Target, an AlpA family transcriptional regulator from Burkholderiales: MNPPTQITYPAGALLRVSQICRNTKTGQPGLLPINRATWYKWIAAGRVPEGRKLGEKTTVWPIEQVLNIGHAADA

Starting nanobody (VHH): QVQLQESGGGLVQAGGSLRLSCAASGTLDGIIYRGWYRQAPGKEREFVATIFSFGRPDYADSVKGRFTISRDNAKNTVYLQMNSLKPEDTAVYYCAVLITDGTVTLYWGQGTQVTVSS

Predicted structure:
């Protein structure tokens, strides 16, 4: 079995849920170890901020917000 | 650049235990999380356990109470203690590390095979 593909993003990148979470059709990993359902559960629980809409059907999160998902425990 | 090496896999009977290790080397500033994933042949990779640099461990429902993730930051090593193993746990287990240092990169190990026979 081949190792997974490495994922790299520049600072300041704006990410869609398909880049954050595992792609359920292809099995390709996202940036985080979770599926979309978990991501939206985290948003509903206040662990992750709601995304910013860039258009009618495009919601994004700054990569820095994606990386801060564990920082809530510091409070 | 970061390299990850898993070890500790093998063949074990159902009900048995294994401890996986993942040693990280290279430039390790800026670790966001370390974790374990697994993939059985013909299936999608699934989350097993993660430990953020400043958070508590989190587990997939299928392994809660049986698996424990821990870390030794001085050795840059993360562990997965797997108890009460079931045939359904058979998979290649991958270590993953998310690091930020100007760019954001998710690094993966080569994987270690865990086979649980009934």
């Amino acid at each position: 079995m081949n190792p997974p593909t490495q994922i790299t993003y520049p600072a300041g990148a704006l990410l869609r849920v398909s880049q954050i979470c595992r792609n359920t059709k292809t099995g390709q990993p996202g940036l985080l170890p979770i599926n979309r359902a978990t991501w939206y559960k985290w948003i509903a629980a206040g662990r992750v901020p709601e995304g910013r809409k860039l258009g009618e059907k495009t919601t994004v999160w700054p990569i820095e917000q994606v990386l801060n998902i564990g920082h809530a425990a510091d409070a | 650049q970061v390299q990850l090496q898993e070890s500790g896999g093998g063949l074990v009977q159902a009900g048995g235990s294994l401890r996986l290790s993942c040693a990280a080397s290279g430039t390790l500033d800026g670790i966001i999380y370390r974790g374990w994933y697994r993939q059985a042949p013909g299936k999608e990779r699934e989350f097993v356990a993660t430990i953020f640099s400043f958070g508590r461990p989190d587990y997939a429902d299928s392994v809660k109470g049986r698996f424990t993730i821990s870390r030794d930051n001085a050795k840059n090593t993360v562990y997965l203690q797997m108890n009460s193993l079931k045939p359904e746990d058979t998979a290649v287990y991958y270590c993953a590390v998310l690091i930020t240092d100007g760019t954001v990169t998710l690094y993966w190990g080569q994987g270690t095979q865990v086979t649980v026979s009934s």

The site spans the target's N-terminal stretch (Met1 to Ala11), a loop around Pro29 to Pro33, and a helical surface running from Ile63 to Asp74. Nanobody residues are numbered sequentially along the chain. Every structure and outcome here is a model's prediction, and none is a laboratory measurement.

Each mutant is built on the reference, the best design so far. At first this is the starting nanobody, which the model cannot place confidently on the target.

## Mutant 1

What does Tyr33Val/Phe52Ser/Thr103Asn/Thr105Leu, spread over all three CDRs, do?

Result: Predicted affinity decreases. Two aromatic side chains are removed, but neither design has a reliable pose, so contacts cannot explain the loss.

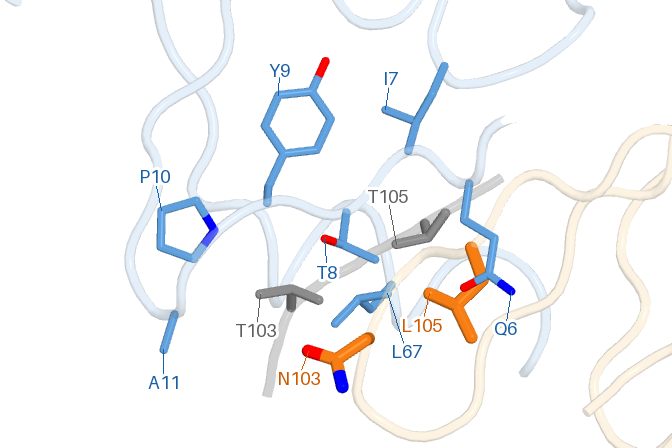
Thr105Leu and Thr103Asn near target Gln6 to Ala11, with old side chains gray, new ones orange and target residues blue. Throughout, dashed lines are the polar contacts of just the one model drawn; the discussion ignores those that don't recur across predictions.

## Mutant 2

How does Phe54Leu/Leu106Gly, in CDR2 and CDR3, fare?

Result: Predicted binding is weaker. Both side chains shrink, and the nanobody's placement remains uncertain.

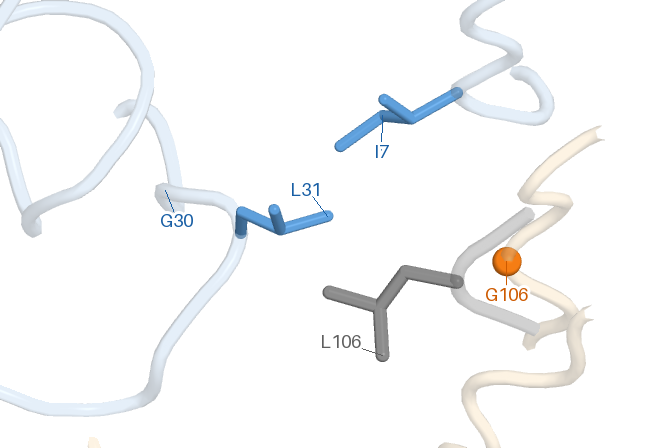
Leu106Gly beside target Ile7, Gly30 and Leu31.

## Mutant 3

What follows from Phe54Gln/Leu98Tyr/Thr103Lys/Val104Asn, in the same two loops?

Result: A predicted loss. The loops become more polar, with still no dependable interface to interpret.

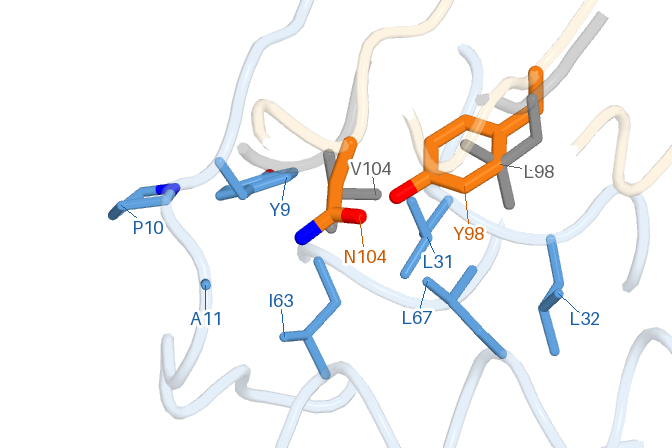
Val104Asn and Leu98Tyr near target Tyr9, Leu31, Ile63 and Leu67.

## Mutant 4

How does Leu106Met alone, in CDR3, compare?

Result: It is predicted to be deleterious. A more flexible hydrophobic side chain leaves the pose unresolved, and the starting design remains the reference.

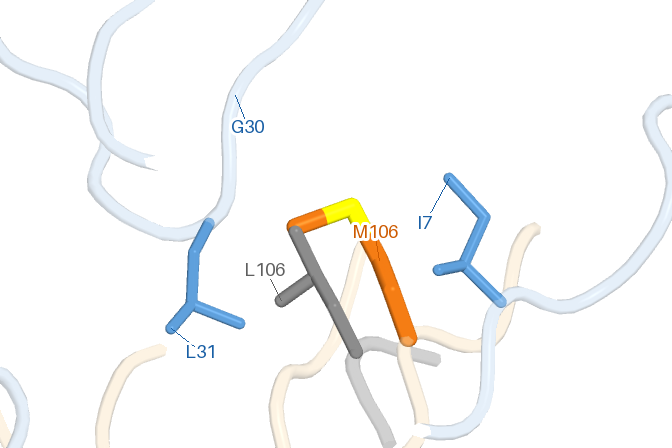
Leu106Met with target Ile7, Gly30 and Leu31.

## Mutant 5

What happens with Phe54Leu/Leu98Met/Thr103Glu/Val104Pro, in CDR2 and CDR3?

Result: Predicted affinity increases greatly, and this becomes the reference. A confident pose appears. Binder Pro104 nestles among target Tyr9, Leu31, Ile63 and Leu67 and forms a backbone hydrogen bond with Tyr9, while Met98 also meets Tyr9 and Leu31. Binder Glu103 lies against target Thr8 and Pro10 and hydrogen-bonds to the Ala11 backbone. In CDR2, Leu54 rests on target Asp74, with a backbone hydrogen bond to it.

Nonpolar side chains plausibly suit the target's hydrophobic cluster, but the four mutations share the credit. Phe54Leu was also in mutant 2, without rescuing it.

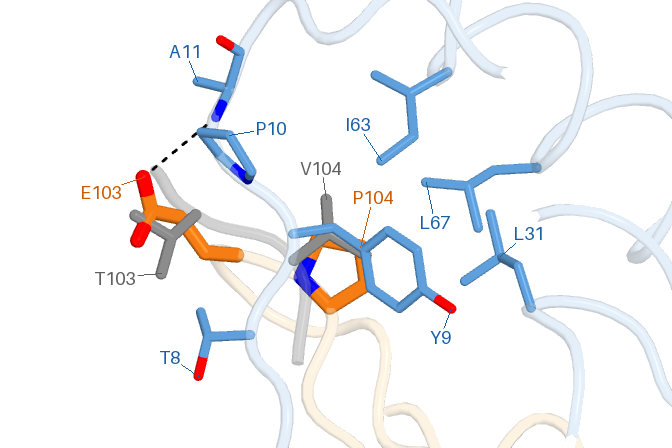
Val104Pro and Thr103Glu among target Thr8 to Ala11, Leu31, Ile63 and Leu67.

## Mutant 6

What is the effect of Thr50Phe in CDR2?

Result: A large predicted loss. Binder Thr50 sits against target Pro33, and with phenylalanine the pose becomes uncertain. The ring may be too bulky for this spot.

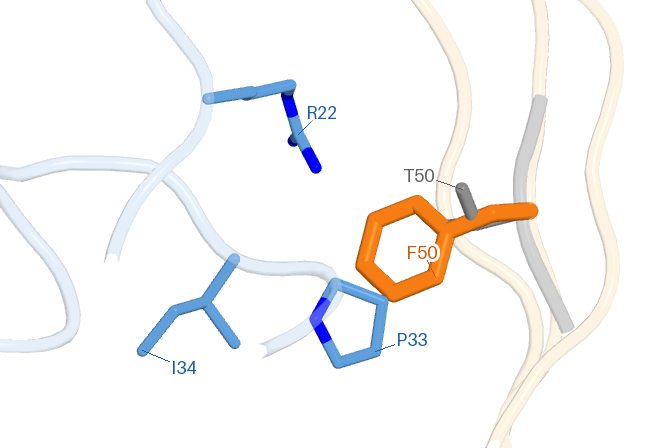
Thr50Phe, overlaid on the reference pose, near target Arg22, Pro33 and Ile34.

## Mutant 7

What does Phe52Trp, also in CDR2, do?

Result: Predicted binding is stronger, and the mutation is carried forward. Phenylalanine touches target Pro33 and Asp74; tryptophan keeps both and adds Ile34 and Gly70. The larger ring appears to span the gap between the target's loop and helix more fully.

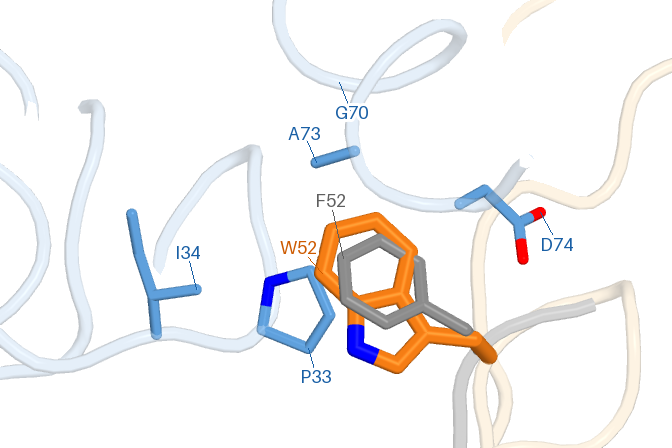
Phe52Trp amid target Pro33, Ile34, Gly70, Ala73 and Asp74.

## Mutant 8

How does Thr50Asp in CDR2 fare?

Result: Predicted affinity decreases sharply, and the model can no longer place the nanobody. Aspartate is close to threonine in size, so the likelier problem is a charge pressed against the target's nonpolar Pro33.

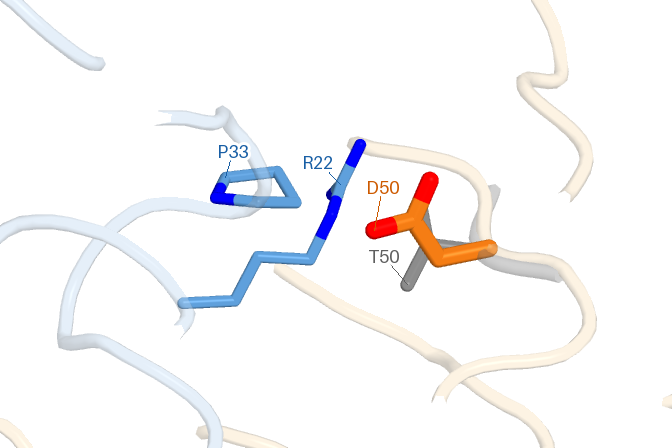
Thr50Asp, overlaid on the reference pose, with target Arg22 and Pro33.

## Mutant 9

What comes of Thr105Leu in CDR3?

Result: It is predicted to be strongly deleterious. Binder Thr105 leans on target Gln6 and hydrogen-bonds to Thr8. Leucine has no hydroxyl to offer, which may be why no reliable pose survives.

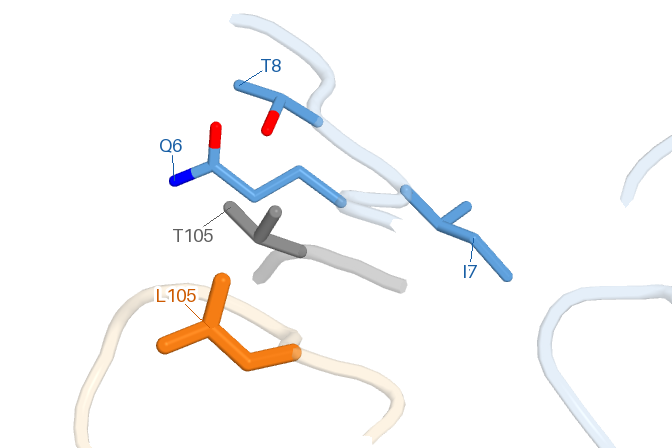
Thr105Leu alongside target Gln6, Ile7 and Thr8.

## Mutant 10

What happens with Arg56Gly in CDR2?

Result: Predicted binding is much weaker. Binder Arg56 hydrogen-bonds to the backbone of target Ala73, whereas glycine makes no lasting contact. Its neighbors shift too: Trp52 leaves target Gly70 and Asp74 and meets Trp42, and Leu54 loses its hydrogen bond to Asp74 while gaining contact with Gly70. The arginine seems to hold CDR2 in position at the helix end.

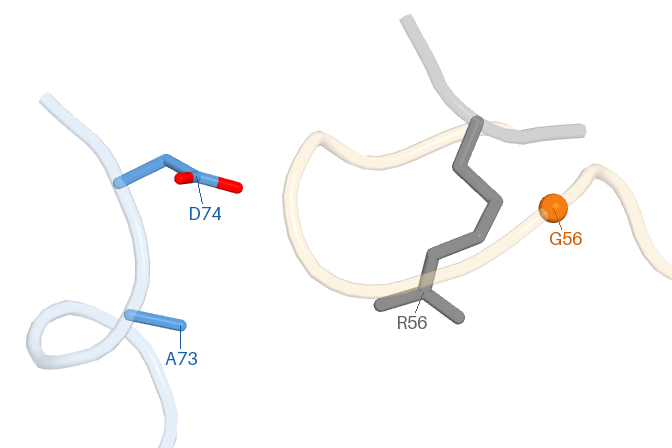
Arg56Gly near target Ala73 and Asp74.

## Mutant 11

How does the CDR2 pair Thr50Asn/Leu54Asp compare?

Result: A large predicted loss. Binder Asn50 still touches target Pro33, but Asp54 puts a negative charge beside target Asp74, and the backbone hydrogen bond there disappears. Binder Trp52 also parts from Gly70 and Asp74. Repulsion is a plausible cause, though Asn50 may contribute.

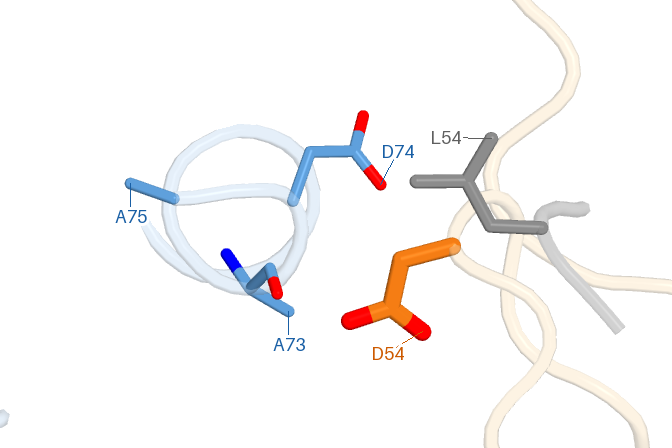
Leu54Asp facing target Ala73, Asp74 and Ala75.

## Mutant 12

What does Ile32Leu/Thr100Val/Leu106Ile/Tyr107Ser, in CDR1 and CDR3, do?

Result: Predicted affinity decreases greatly. Binder Ile106 retains leucine's contacts with target Ile7 and Pro29 but lacks its backbone hydrogen bond to Ile7. Ser107 gives up tyrosine's contact with target Gln6. Val100 meets target Leu67 as threonine did, and binder Leu32 trades packing on Gly70 for glancing contacts. The framework also loses touch with target Met1 and Pro4, suggesting a looser hold on the N-terminal stretch, though no single mutation can be blamed.

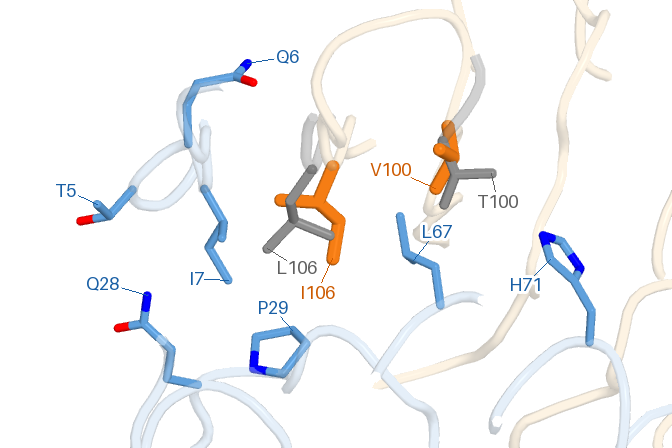
Leu106Ile and Thr100Val with target Gln6, Ile7, Pro29 and Leu67.

## Mutant 13

What follows from Leu54Phe/Pro104Ile, in CDR2 and CDR3?

Result: The pair is predicted to be highly deleterious. It replaces the binder residues that meet target Asp74 and the cluster around Tyr9, and the pose becomes unreliable. Either change, or both, could be responsible.

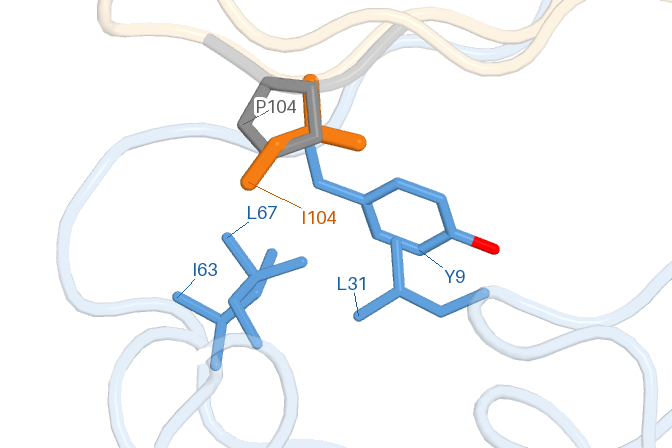
Pro104Ile near target Tyr9, Leu31, Ile63 and Leu67.

## Mutant 14

How does Ile32Trp/Trp52Tyr, in CDR1 and CDR2, fare?

Result: Predicted binding is weaker. Binder Trp32 adds target Leu32, Leu67 and His71 to isoleucine's contact with Gly70, but Tyr52 no longer reaches Ile34 or Gly70. Binder Ser53 gains a hydrogen bond to target Asp74 as Leu54 loses one. The smaller ring at 52 may cost more than the extra packing returns.

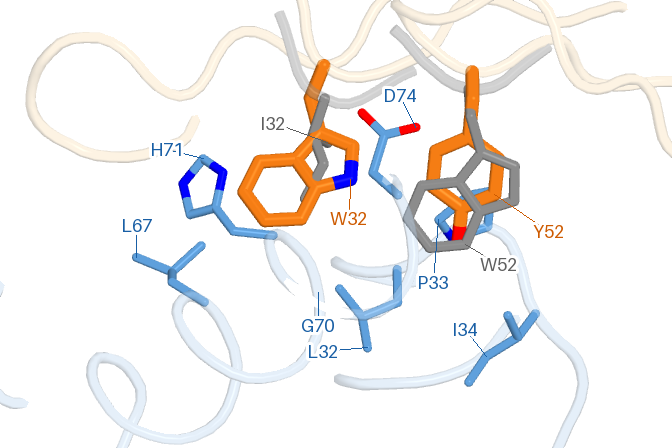
Ile32Trp and Trp52Tyr near target Leu32, Pro33, Gly70, His71 and Asp74.

## Mutant 15

What is the effect of Leu106Val in CDR3?

Result: A large predicted loss. Leucine packs against target Ile7 and Pro29 and pairs its backbone with Ile7; with valine, the placement is uncertain. Every replacement tried here accompanies a loss, suggesting that leucine's particular length and branching matter.

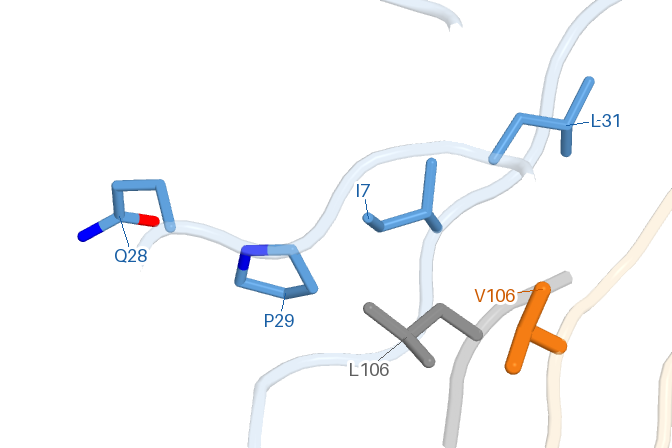
Leu106Val beside target Ile7, Gln28, Pro29 and Leu31.

## Mutant 16

What happens with Thr50Ile/Pro104Gln, in CDR2 and CDR3?

Result: Predicted affinity decreases steeply, and the nanobody adopts a different pose. Binder Ile50 still meets target Pro33. Gln104 keeps target Leu31 but leaves Tyr9, Ile63 and Leu67, pairing its backbone with Ile7 instead. A polar amide may fit the hydrophobic cluster poorly, although its effect cannot be separated from that of Ile50.

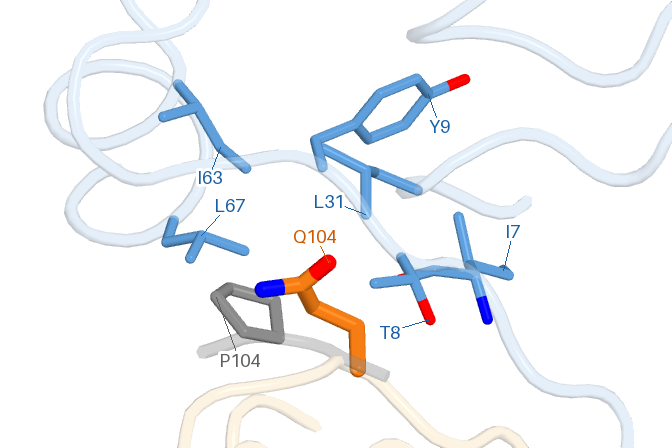
Pro104Gln with target Ile7, Tyr9, Leu31, Ile63 and Leu67.

## Mutant 17

How does Pro104Ile alone, in CDR3, compare?

Result: Predicted binding is far weaker. Isoleucine touches the same four target residues as proline, yet the backbone hydrogen bond to Tyr9 is gone, as is binder Met98's contact with that residue. New CDR2 contacts with target Ala73 and Asp74 do not compensate. Hydrophobicity seems insufficient here: proline's ring probably sets the backbone geometry for the bond.

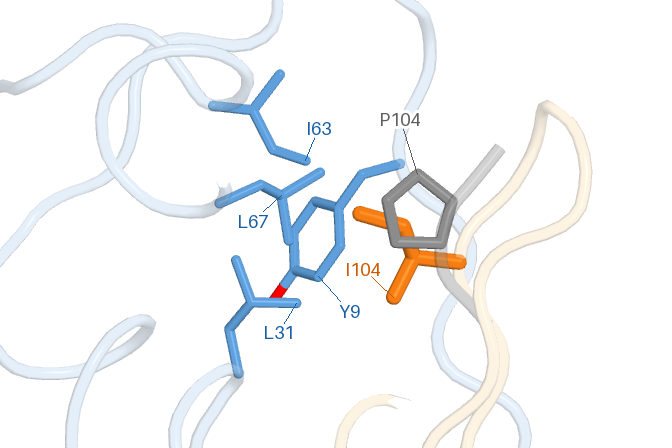
Pro104Ile among target Tyr9, Leu31, Ile63 and Leu67.

## Mutant 18

What does the CDR1 pair Leu28Ile/Ile32Leu do?

Result: A predicted gain, and both mutations are kept. Binder position 28 makes no steady target contact before or after. Binder Leu32 exchanges packing on Gly70 for light brushes with target Leu31, Leu32, Gly70, His71 and Asp74, while Trp52 picks up Ala73. These small shifts do not clearly explain the gain.

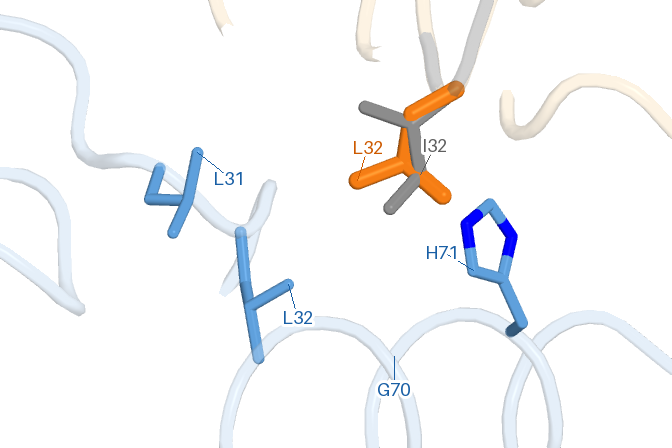
Ile32Leu near target Leu31, Leu32, Gly70 and His71.

## What the target favors

Mutant 18 is the best design overall, with a confident modelled interface and much stronger predicted binding than the start. It carries Leu28Ile/Ile32Leu/Phe52Trp/Phe54Leu/Leu98Met/Thr103Glu/Val104Pro.

Final sequence: QVQLQESGGGLVQAGGSLRLSCAASGTIDGILYRGWYRQAPGKEREFVATIWSLGRPDYADSVKGRFTISRDNAKNTVYLQMNSLKPEDTAVYYCAVMITDGEPTLYWGQGTQVTVSS

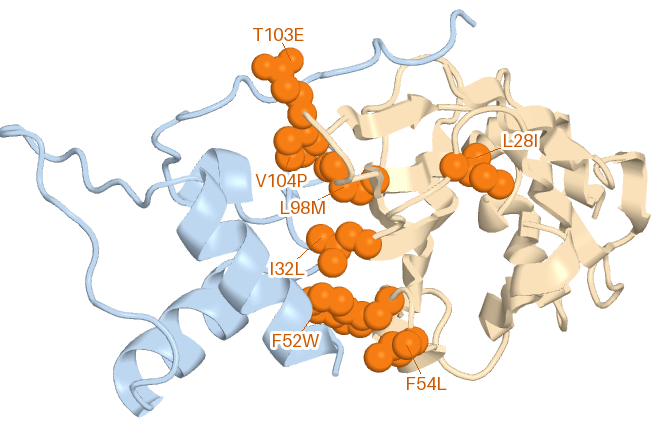
The final complex, with the target pale blue, the nanobody pale orange and side chains that differ from the start as orange spheres.

The predictions favor a CDR3 that pairs backbone to backbone with target Ile7 and Tyr9. That means proline at binder position 104, with Met98 beside it in the hydrophobic cluster, a small hydrogen-bonding threonine at 105 and leucine at 106. Glu103 adds a hydrogen bond to target Ala11.

In CDR2, they favor a small, uncharged threonine at 50 against target Pro33, a broad tryptophan at 52 bridging loop and helix, an uncharged leucine at 54 beside Asp74, and arginine at 56 reaching the Ala73 backbone. Positions never varied also take part: binder Asp58 forms a salt bridge with target Arg22, and framework Arg45, Tyr94 and Trp108 surround target Pro4.

The predictions disfavor bulk or negative charge at binder position 50, probably an acid at 54, and removing the hydrogen-bonding side chains at 56 and 105. Even hydrophobic swaps at 104 and 106 are best avoided, since keeping the packing can still mean losing the backbone pairing.